User: What surface does this antibody Fv cover on its target, a DUF1858 domain-containing protein from Deferribacterales?

Target: MKISKDMIIVDVLRKYPKVVEVFEKFNMGCVSCLGVQNESIEKGCMMHGINPDELINELEKFINENY

Starting Fv: VH: QVQLKESGPGLVAPSQSLSITCTVSGFSLTSFDVNWVRQPPGKGLEWLGMISYDGSAAYNSALKSRLSISKDNSKSQVFLKMNSLHTDDTARYYCARGSILRFSYWGQGTTLTVSS VL: DIQMTQSPASLSASVGETVTITCRASGNIDKWLAWYQQKQGKSPQLLVYYASYLADGVPSRFSGSGSGTQYSLKINSLQPEDFGSYYCQHVDYDPSTFGGGTKLEIK

Folding the sequences together gives this model.
């Protein structure tokens, strides 16, 4: 399974709900309730000072192991 | 260890204002949203509002005119303010760490009684 | 805002029975729904998220299902510790709403 940094976080969660655990581990456990429903992984990582390649690697690993 | 704890005045007279503090530990308020939920005695849960990691807030539309949520990231504190209290505001008030899928961590709640 | 209608409001059942609690949304919520258990005098505890995913540590006798506007929580082989109240919640990036609750009493 390939995850790209331009994918929308909500769409990834809709397809793979368990990955909420990975986002929380990376301190990306929040989504602004009014404004960020269409945020990409890249933009979310920028907002939280996180390397998107590291997050994507963990997302892909988690999905392969749990789906 | 993620923990949330509410503290408030316990008893307040009608028409006055409420201020409740949620003190958090085990996570940063710059990384997670915090939600407020209340429960009147013998009744169900009612979402009041939330404050986002970036400081923006959202409110229950029925209560929005009376509510204000703010935070102090450096003190790990979230504040709920409610104006113009009525006896119907008597409830247990909770804070919870939430995400778009779930509220996994809840405080124990603090009781507010609005009475003369 | 989405309205959540939960039923039944109260329910009595015996240990070992299977019970089902339902929740209806006023509009399509696309599985953005969680279930909570609240024991008397305690804080709510997460049981299910995204309609059907069990939270860590929740016994497999609990299961959630549903789509669109109709959702259910099923408890197989009811145990004495399952006594308490249950709430559904529409939870996503919009303001959240809870169902009215179901009080489960063990006979």
């Amino acid at each position: 399974m390939k995850i790209s940094k331009d994918m929308i976080i909500v769409d990834v969660l809709r397809k793979y709900p368990k990955v909420v655990e990975v986002f929380e581990k990376f301190n990306m456990g929040c989504v602004s309730c009014l404004g960020v429903q269409n945020e990409s992984i890249e933009k979310g990582c920028m907002m939280h000072g996180i390397n998107p390649d590291e997050l994507i690697n963990e997302l892909e690993k988690f999905i392969n192991e749990n789906y | 260890q993620v923990q949330l704890k509410e503290s408030g005045p316990g008893l307040v007279a009608p028409s006055q204002s409420l201020s409740i503090t949620c003190t958090v530990s085990g996570f940063s308020l710059t990384s997670f949203d915090v939600n407020w939920v209340r429960q009147p005695p013998g009744k169900g849960l009612e979402w009041l509002g939330m404050i986002s990691y970036d400081g923006s807030a959202a409110y229950n539309s029925a209560l929005k005119s009376r509510l204000s949520i703010s935070k102090d990231n450096s003190k790990s504190q979230v504040f709920l303010k409610m104006n113009s209290l009525h006896t119907d505001d008597t409830a247990r008030y909770y804070c919870a760490r939430g995400s778009i899928l779930r509220f996994s961590y809840w405080g124990q709640g603090t009781t507010l009684t609005v009475s003369s | 805002d989405i309205q959540m209608t939960q039923s039944p409001a109260s329910l009595s059942a015996s240990v070992g029975e299977t019970v089902t609690i339902t929740c209806r949304a006023s509009g399509n919520i696309d599985k953005w729904l969680a279930w909570y258990q609240q024991k008397q005098g305690k804080s709510p505890q997460l049981l299910v998220y995204y309609a059907s995913y069990l939270a860590d540590g929740v016994p497999s006798r609990f299961s959630g299902s549903g789509s669109g506007t109709q959702y259910s929580l099923k408890i197989n082989s009811l145990q004495p510790e399952d006594f308490g109240s249950y709430y559904c919640q529409h939870v996503d990036y919009d303001p959240s709403t809870f169902g009215g609750g179901t009080k489960l009493e063990i006979k």

Reply: It covers several helices and an adjoining loop, where hydrophobic side chains lie beside charged ones. All structures and binding outcomes here come from computation, not measurement. Numbering is sequential along each chain, and I label binder residues heavy or light. Each step builds on the best design so far, the parent sequence.

User: Light Y50 in CDR-L2 rests against target R14 and P17. True or false: light Y50→E is predicted to favor binding.

Reply: False; it is predicted to disfavor binding strongly, and no reliable pose emerges. Glutamate could in principle pair with arginine, but it probably cannot replace the ring's broad packing surface.

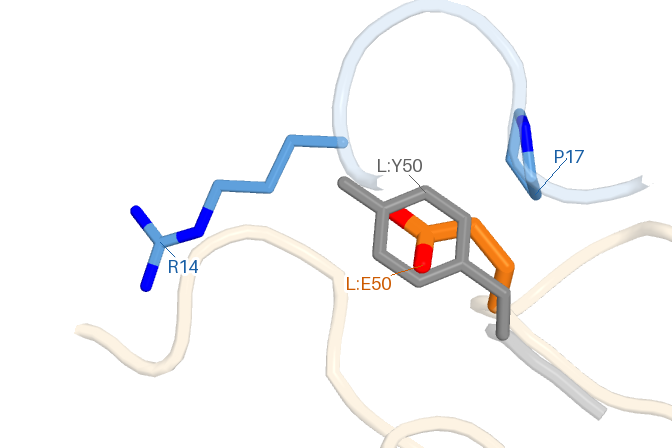
Light Y50→E is shown with the old side chain gray, the new one orange, and target R14 and P17 blue. Throughout, dashed lines are the polar contacts of just the one model drawn; the text goes by what most predictions agree on, which may be fewer bonds.

User: Heavy F32 in CDR-H1 touches target E24, N27 and G29; heavy Y53 in CDR-H2 meets target C30 and H48; heavy I100 in CDR-H3 grazes target V10, L13 and V31. Would I regret ordering heavy F32→W + Y53→N + I100→Y?

Reply: No, predicted binding improves, and this becomes the parent sequence. Heavy W32 keeps the old contacts and adds a hydrogen bond to target N27, heavy N53 retains only target C30, and heavy Y100 nestles against target I9, L13, F23 and V31. Heavy D33 and S99 gain hydrogen bonds to target S32 and E24, respectively. Filling the hydrophobic patch plausibly helps, though no replacement is isolated.

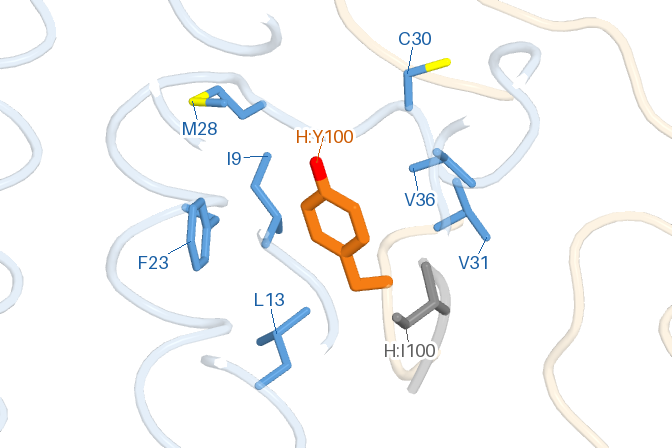
Heavy I100→Y is shown among target I9, L13, F23 and V31.

User: Heavy L101 in CDR-H3 contacts target P17 and V20. Is binding impaired by heavy L101→V?

Reply: Yes, it is predicted to be impaired. Valine keeps target V20 but not P17, and heavy D33 loses its hydrogen bond to the target S32 backbone. The shorter side chain probably lacks the necessary reach.

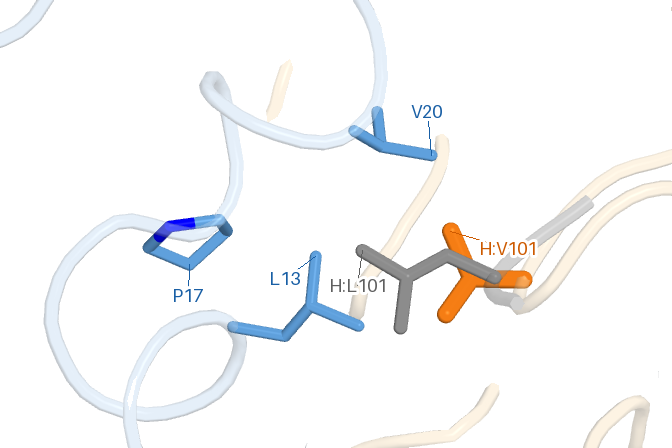
Heavy L101→V appears beside target L13, P17 and V20.

User: Heavy W32 hydrogen-bonds to target N27, and heavy Y100 occupies the hydrophobic patch. Does the heavy W32→E + Y100→F variant lose affinity?

Reply: Yes, much predicted affinity is lost, and the model finds no dependable pose. Trading a large ring for an acid near target E24 could be responsible, as could removing tyrosine's hydroxyl.

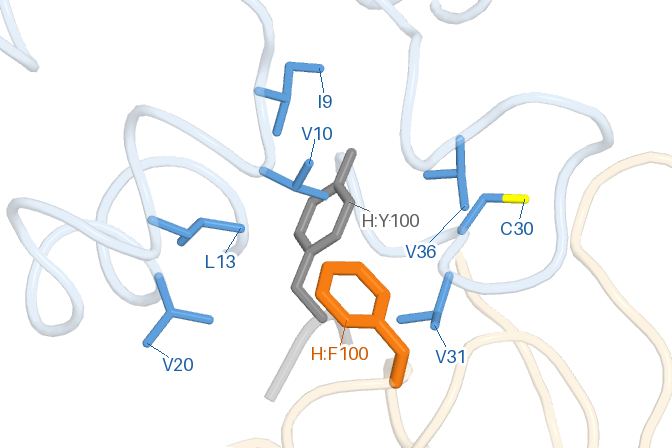
Heavy Y100→F is overlaid on the parent pose near target I9, L13 and V31.

User: Alongside those same two aromatics, heavy D33 touches target C30 and hydrogen-bonds to target V31 and S32. With heavy W32→Y + D33→N + Y100→G, is binding tightened or loosened?

Reply: Greatly loosened, by the look of the prediction, with no trustworthy placement. Glycine presumably leaves the hydrophobic patch uncovered, although the other replacements may contribute.

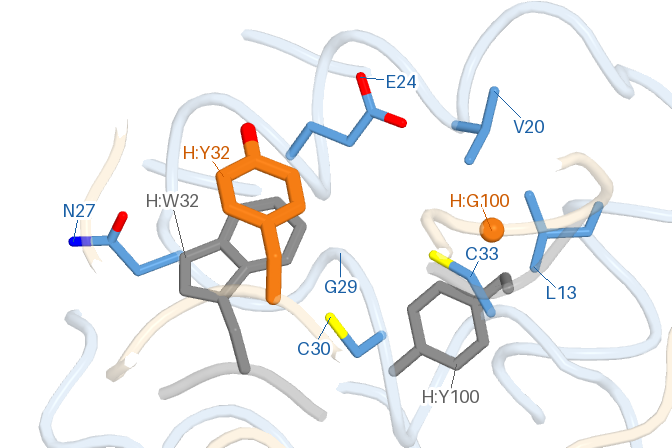
Heavy Y100→G and W32→Y are shown with target L13, V20, E24 and N27.

User: Heavy S31 in CDR-H1 touches target N27 and shares a backbone hydrogen bond with target G29, while heavy L101 spans target P17 and V20. True or false: heavy S31→E + L101→V would favor binding.

Reply: False; it is expected to disfavor binding. Heavy E31 keeps target N27 but loses the backbone bond, and valine again misses target P17. Heavy Y100 loses target I9 and F23, though light Y93 gains target V36. Since valine alone already hurts, glutamate's share is unclear.

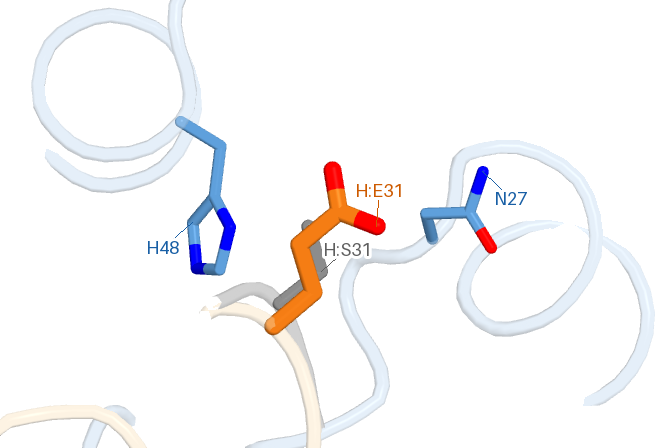
Heavy S31→E appears near target N27 and H48.

User: Light Y49, a framework residue, leans on target V20. Is light Y49→F something I'd regret ordering?

Reply: Probably; predicted binding gets worse. Phenylalanine touches both target P17 and V20, so the contacts don't explain the decline. The hydroxyl may matter in a less direct way.

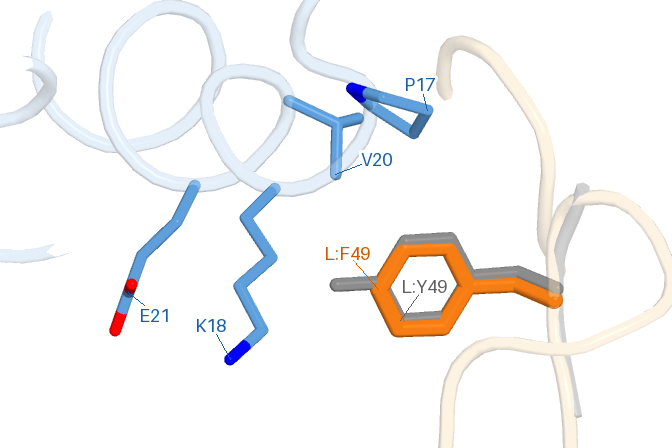
Light Y49→F is shown beside target P17, K18, V20 and E21.

User: Heavy Y100 covers target I9, L13, F23 and V31; light Y53 in CDR-L2 meets target P17 and K18; light D92 in CDR-L3 brushes target V31. Is binding impaired by heavy Y100→W + light Y53→F + light D92→E?

Reply: Yes, severely, according to the prediction. Heavy W100 gains target V10, V20 and a hydrogen bond to the M28 backbone, but loses target F23. Light F53 keeps its partners, light E92 only skims target R14, and a salt bridge between light D30 and that arginine disappears. These losses may outweigh the added contacts.

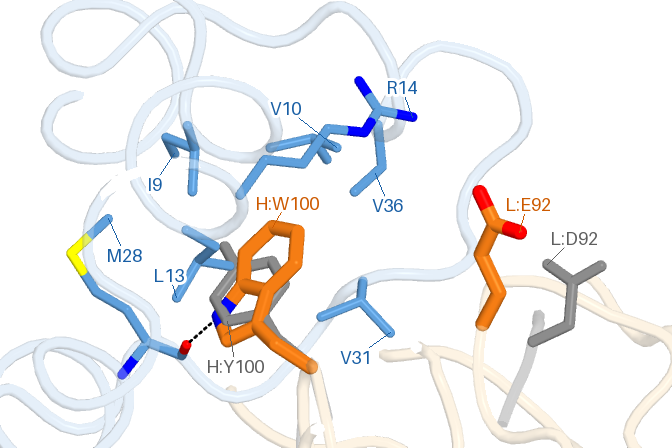
Heavy Y100→W and light D92→E appear with target I9, L13, R14, M28 and V31.

User: Light Y49 contacts target V20, and light Y93 in CDR-L3 lies against target V31 and S32. Does light Y49→H + Y93→F lose affinity?

Reply: Yes, computed affinity falls sharply, and the pose becomes uncertain. The smaller, more polar histidine may suit target V20 poorly, but its effect cannot be separated from the missing hydroxyl at light 93.

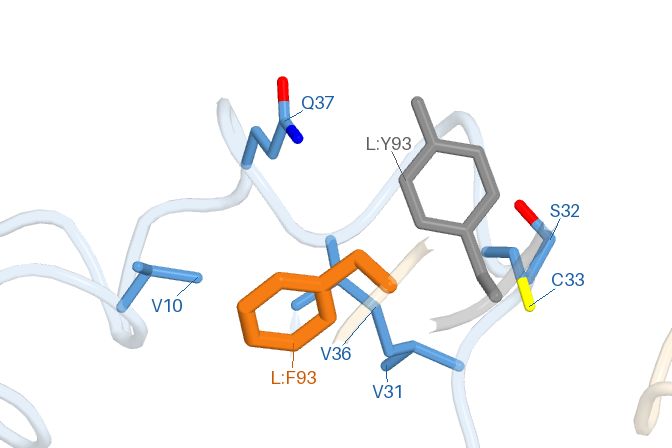
Light Y93→F is shown near target V31, S32 and V36.

User: Light V91 and S96 in CDR-L3 make no lasting contact with the target. Does light V91→I + S96→T tighten or loosen binding?

Reply: It tightens predicted binding, and both replacements join the parent sequence. Neither new residue touches the target consistently, although heavy S31 gains a backbone hydrogen bond with target C30. Direct contacts offer no explanation; the slightly bulkier side chains might steady the binder's own loops.

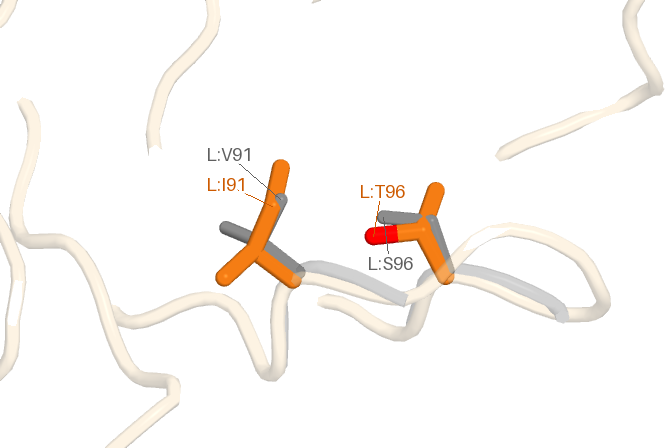
Light V91→I and S96→T are shown with no target residue close enough to draw.

User: Light D30 in CDR-L1 forms a salt bridge with target R14. True or false: relative to the parent sequence, light D30→R would favor binding.

Reply: False; predicted binding is far worse, with no convincing pose. Reversing the charge likely turns attraction to target R14 into repulsion.

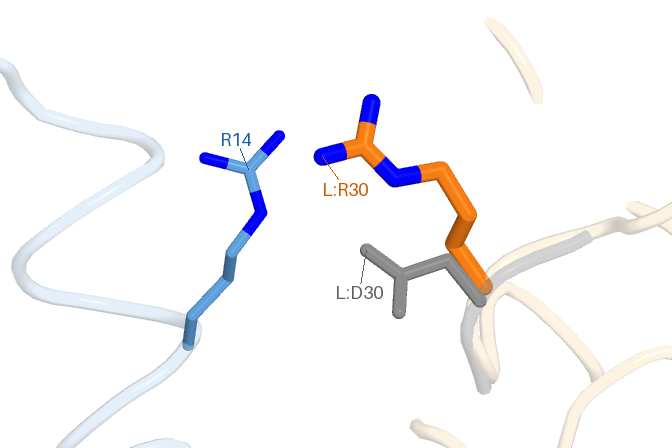
Light D30→R is overlaid on the parent pose beside target R14.

User: Heavy N53 touches target C30. Would I regret ordering heavy N53→Q?

Reply: Not really; predicted binding is about the same, so the parent sequence stays. Glutamine still touches target C30. Heavy Y100 gains target C30 and light Y93 gains target V31, while heavy S31 loses its backbone bond with target C30. Either amide seems to fit here.

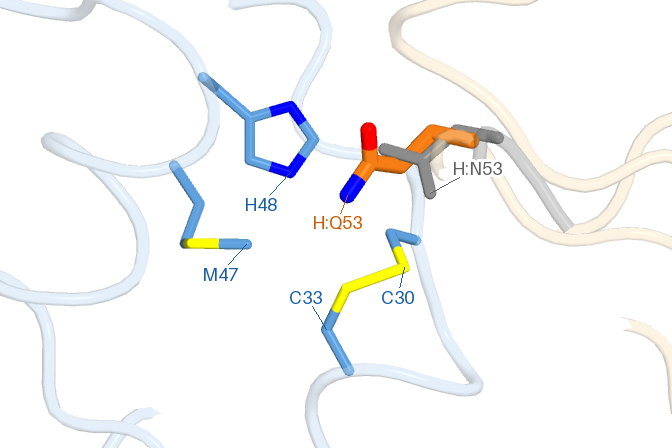
Heavy N53→Q appears with target C30, C33, M47 and H48.

User: Heavy W32 lies against target E24, N27 and G29, heavy S56 in CDR-H2 has no stable target partner, and heavy Y100 fills the hydrophobic patch. Is binding impaired by heavy W32→F + S56→G + Y100→N?

Reply: Yes, modelled binding is badly impaired, and no pose is credible. Phenylalanine cannot donate tryptophan's hydrogen bond, and small, polar asparagine probably matches the patch poorly. Glycine's role is unresolved.

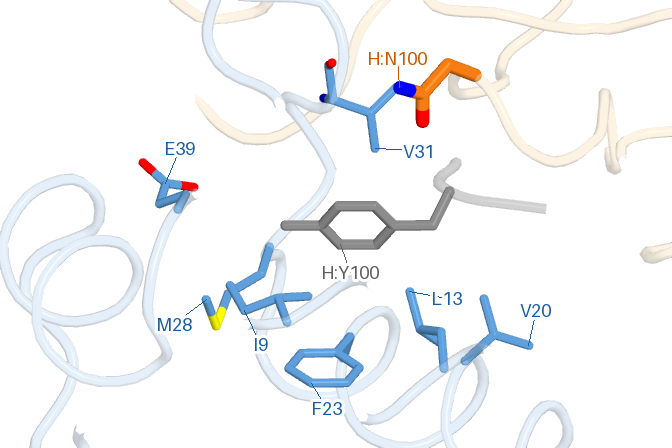
Heavy Y100→N is overlaid on the parent pose among target I9, L13, F23 and V31.

User: Heavy G98 in CDR-H3 just reaches target G29, which heavy W32 also contacts, and heavy Y100 sits on the patch. Does heavy W32→Y + G98→A + Y100→W lose affinity?

Reply: Yes, the predicted loss is large. Heavy Y32 hydrogen-bonds to the target E24 backbone instead of N27, and heavy A98 grazes target G29 and V31. Heavy W100 makes broad contact and bonds to the target M28 backbone, but again misses target F23. Fit may matter more than the extent of contact, though no single cause is established.

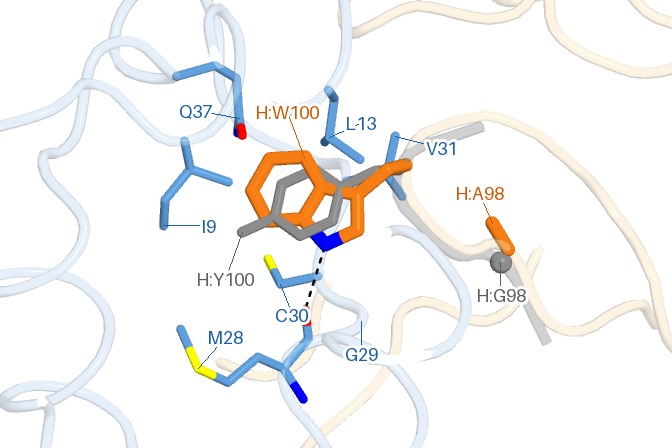
Heavy Y100→W and G98→A are shown with target I9, L13, M28, G29 and V31.

User: Heavy S31 touches target N27 and makes backbone bonds with target G29 and C30, while light Y49 now covers target P17 and V20. With heavy S31→T + light Y49→W, is binding tightened or loosened?

Reply: Much loosened, the prediction suggests. Heavy T31 retains only glancing contacts, while light W49 adds target K18. Heavy D33 loses a hydrogen bond to target S32, and heavy Y100 loses target I9 and F23. Extra bulk at either site may shift the binder off its central contacts.

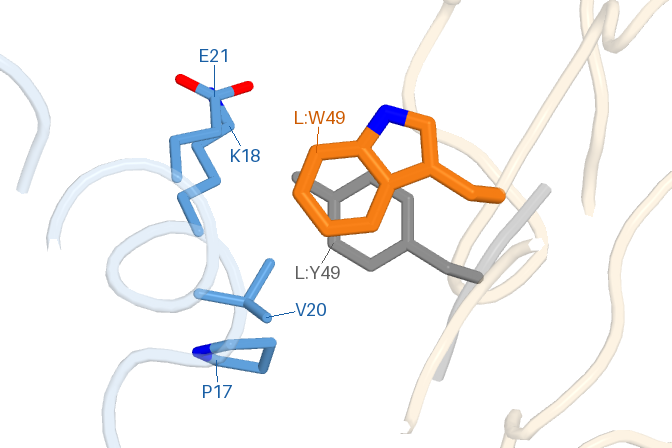
Light Y49→W appears beside target P17, K18, V20 and E21.

User: Heavy G98 makes only that faint contact with target G29. True or false: heavy G98→A alone would favor binding.

Reply: True; predicted binding improves, making this the parent sequence. Alanine merely brushes target G29 and V31, but heavy Y100 gains target M28 and L34, and heavy S52 hydrogen-bonds to target S32. Heavy S31 loses its bond with target C30, and heavy M50 its contact with target S32. Alanine is less flexible than glycine and may hold CDR-H3 in a useful shape. The earlier loss involving it therefore probably reflects the accompanying aromatic replacements or the combination.

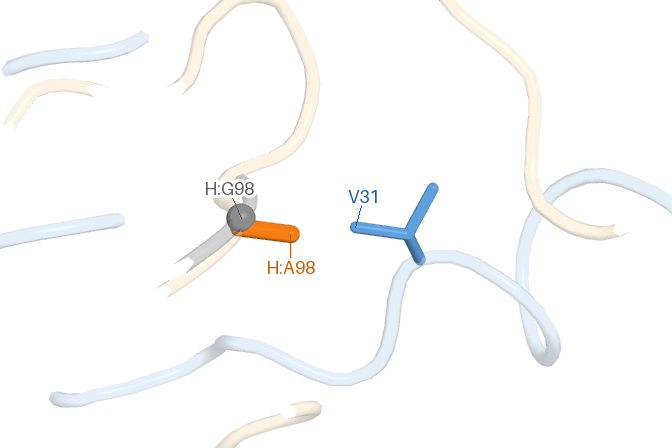
Heavy G98→A is shown next to target V31.

User: Heavy N53 touches target C30, heavy Y100 covers that wider patch, and light Y93 meets target V31, S32, G35 and V36. Would I regret ordering heavy N53→L + heavy Y100→F + light Y93→Q?

Reply: Probably; computed binding gets worse. Heavy L53 moves to target H48, heavy F100 gains target C30 but loses M28, V31 and L34, and light Q93 scarcely reaches target Q37. Heavy D33 and S52 also lose hydrogen bonds. Reduced aromatic coverage is a plausible cause, though the three effects are entangled.

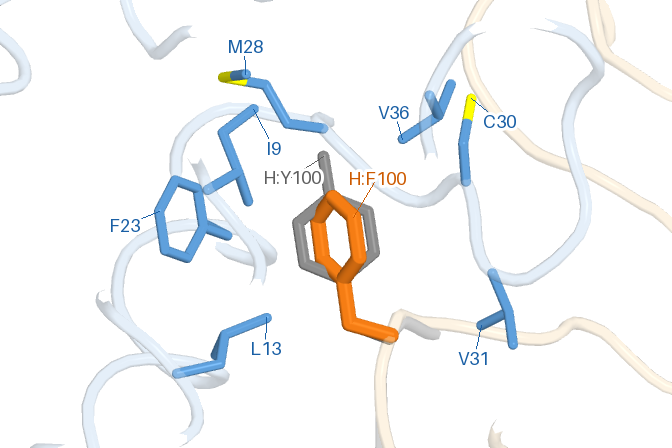
Heavy Y100→F appears among target I9, L13, F23, M28, C30 and V31.

User: Which design comes out best, and what does this target want from a binder?

Reply: The best carries heavy F32→W + Y53→N + G98→A + I100→Y and light V91→I + S96→T. It is predicted to bind far better than the start, with a confidently modelled interface.

Final Fv: VH: QVQLKESGPGLVAPSQSLSITCTVSGFSLTSWDVNWVRQPPGKGLEWLGMISNDGSAAYNSALKSRLSISKDNSKSQVFLKMNSLHTDDTARYYCARASYLRFSYWGQGTTLTVSS VL: DIQMTQSPASLSASVGETVTITCRASGNIDKWLAWYQQKQGKSPQLLVYYASYLADGVPSRFSGSGSGTQYSLKINSLQPEDFGSYYCQHIDYDPTTFGGGTKLEIK

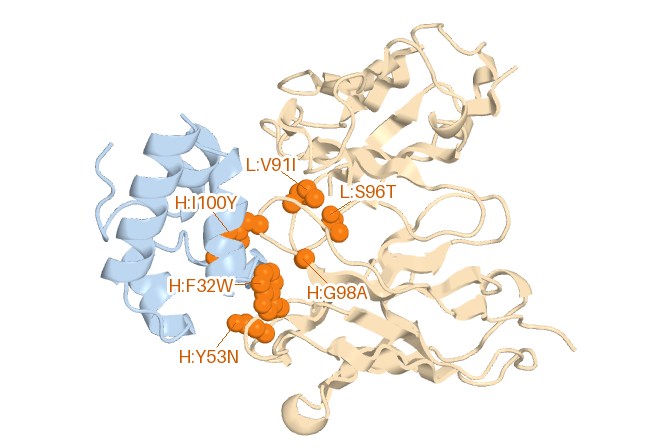
The whole final complex shows the target in pale blue and the binder in pale orange, with side chains changed from the start as orange spheres.

The predictions favor tyrosine at heavy 100 against target I9, L13, F23, M28, V31 and L34, and tryptophan at heavy 32 bonding to target N27, although neither is ever varied alone. Around them, heavy S31, D33 and S52 supply hydrogen bonds to the target stretch from G29 to S32, and heavy 53 accepts either asparagine or glutamine.

The target surface around P17 favors leucine's reach at heavy 101 and tyrosines at light 49 and 50, while light Y93 covers target V31, S32, G35 and V36. Opposite charges pair light D30 with target R14 and heavy R102 with target E24. Heavy A98 and the light I91 and T96 pair appear to help indirectly.

The predictions argue against reversing the charge at light 30, shortening heavy 101, putting an acid at light 50 or removing the hydroxyl at light 49. Every combination replacing heavy Y100 also fares worse, even when a larger ring touches more of the target.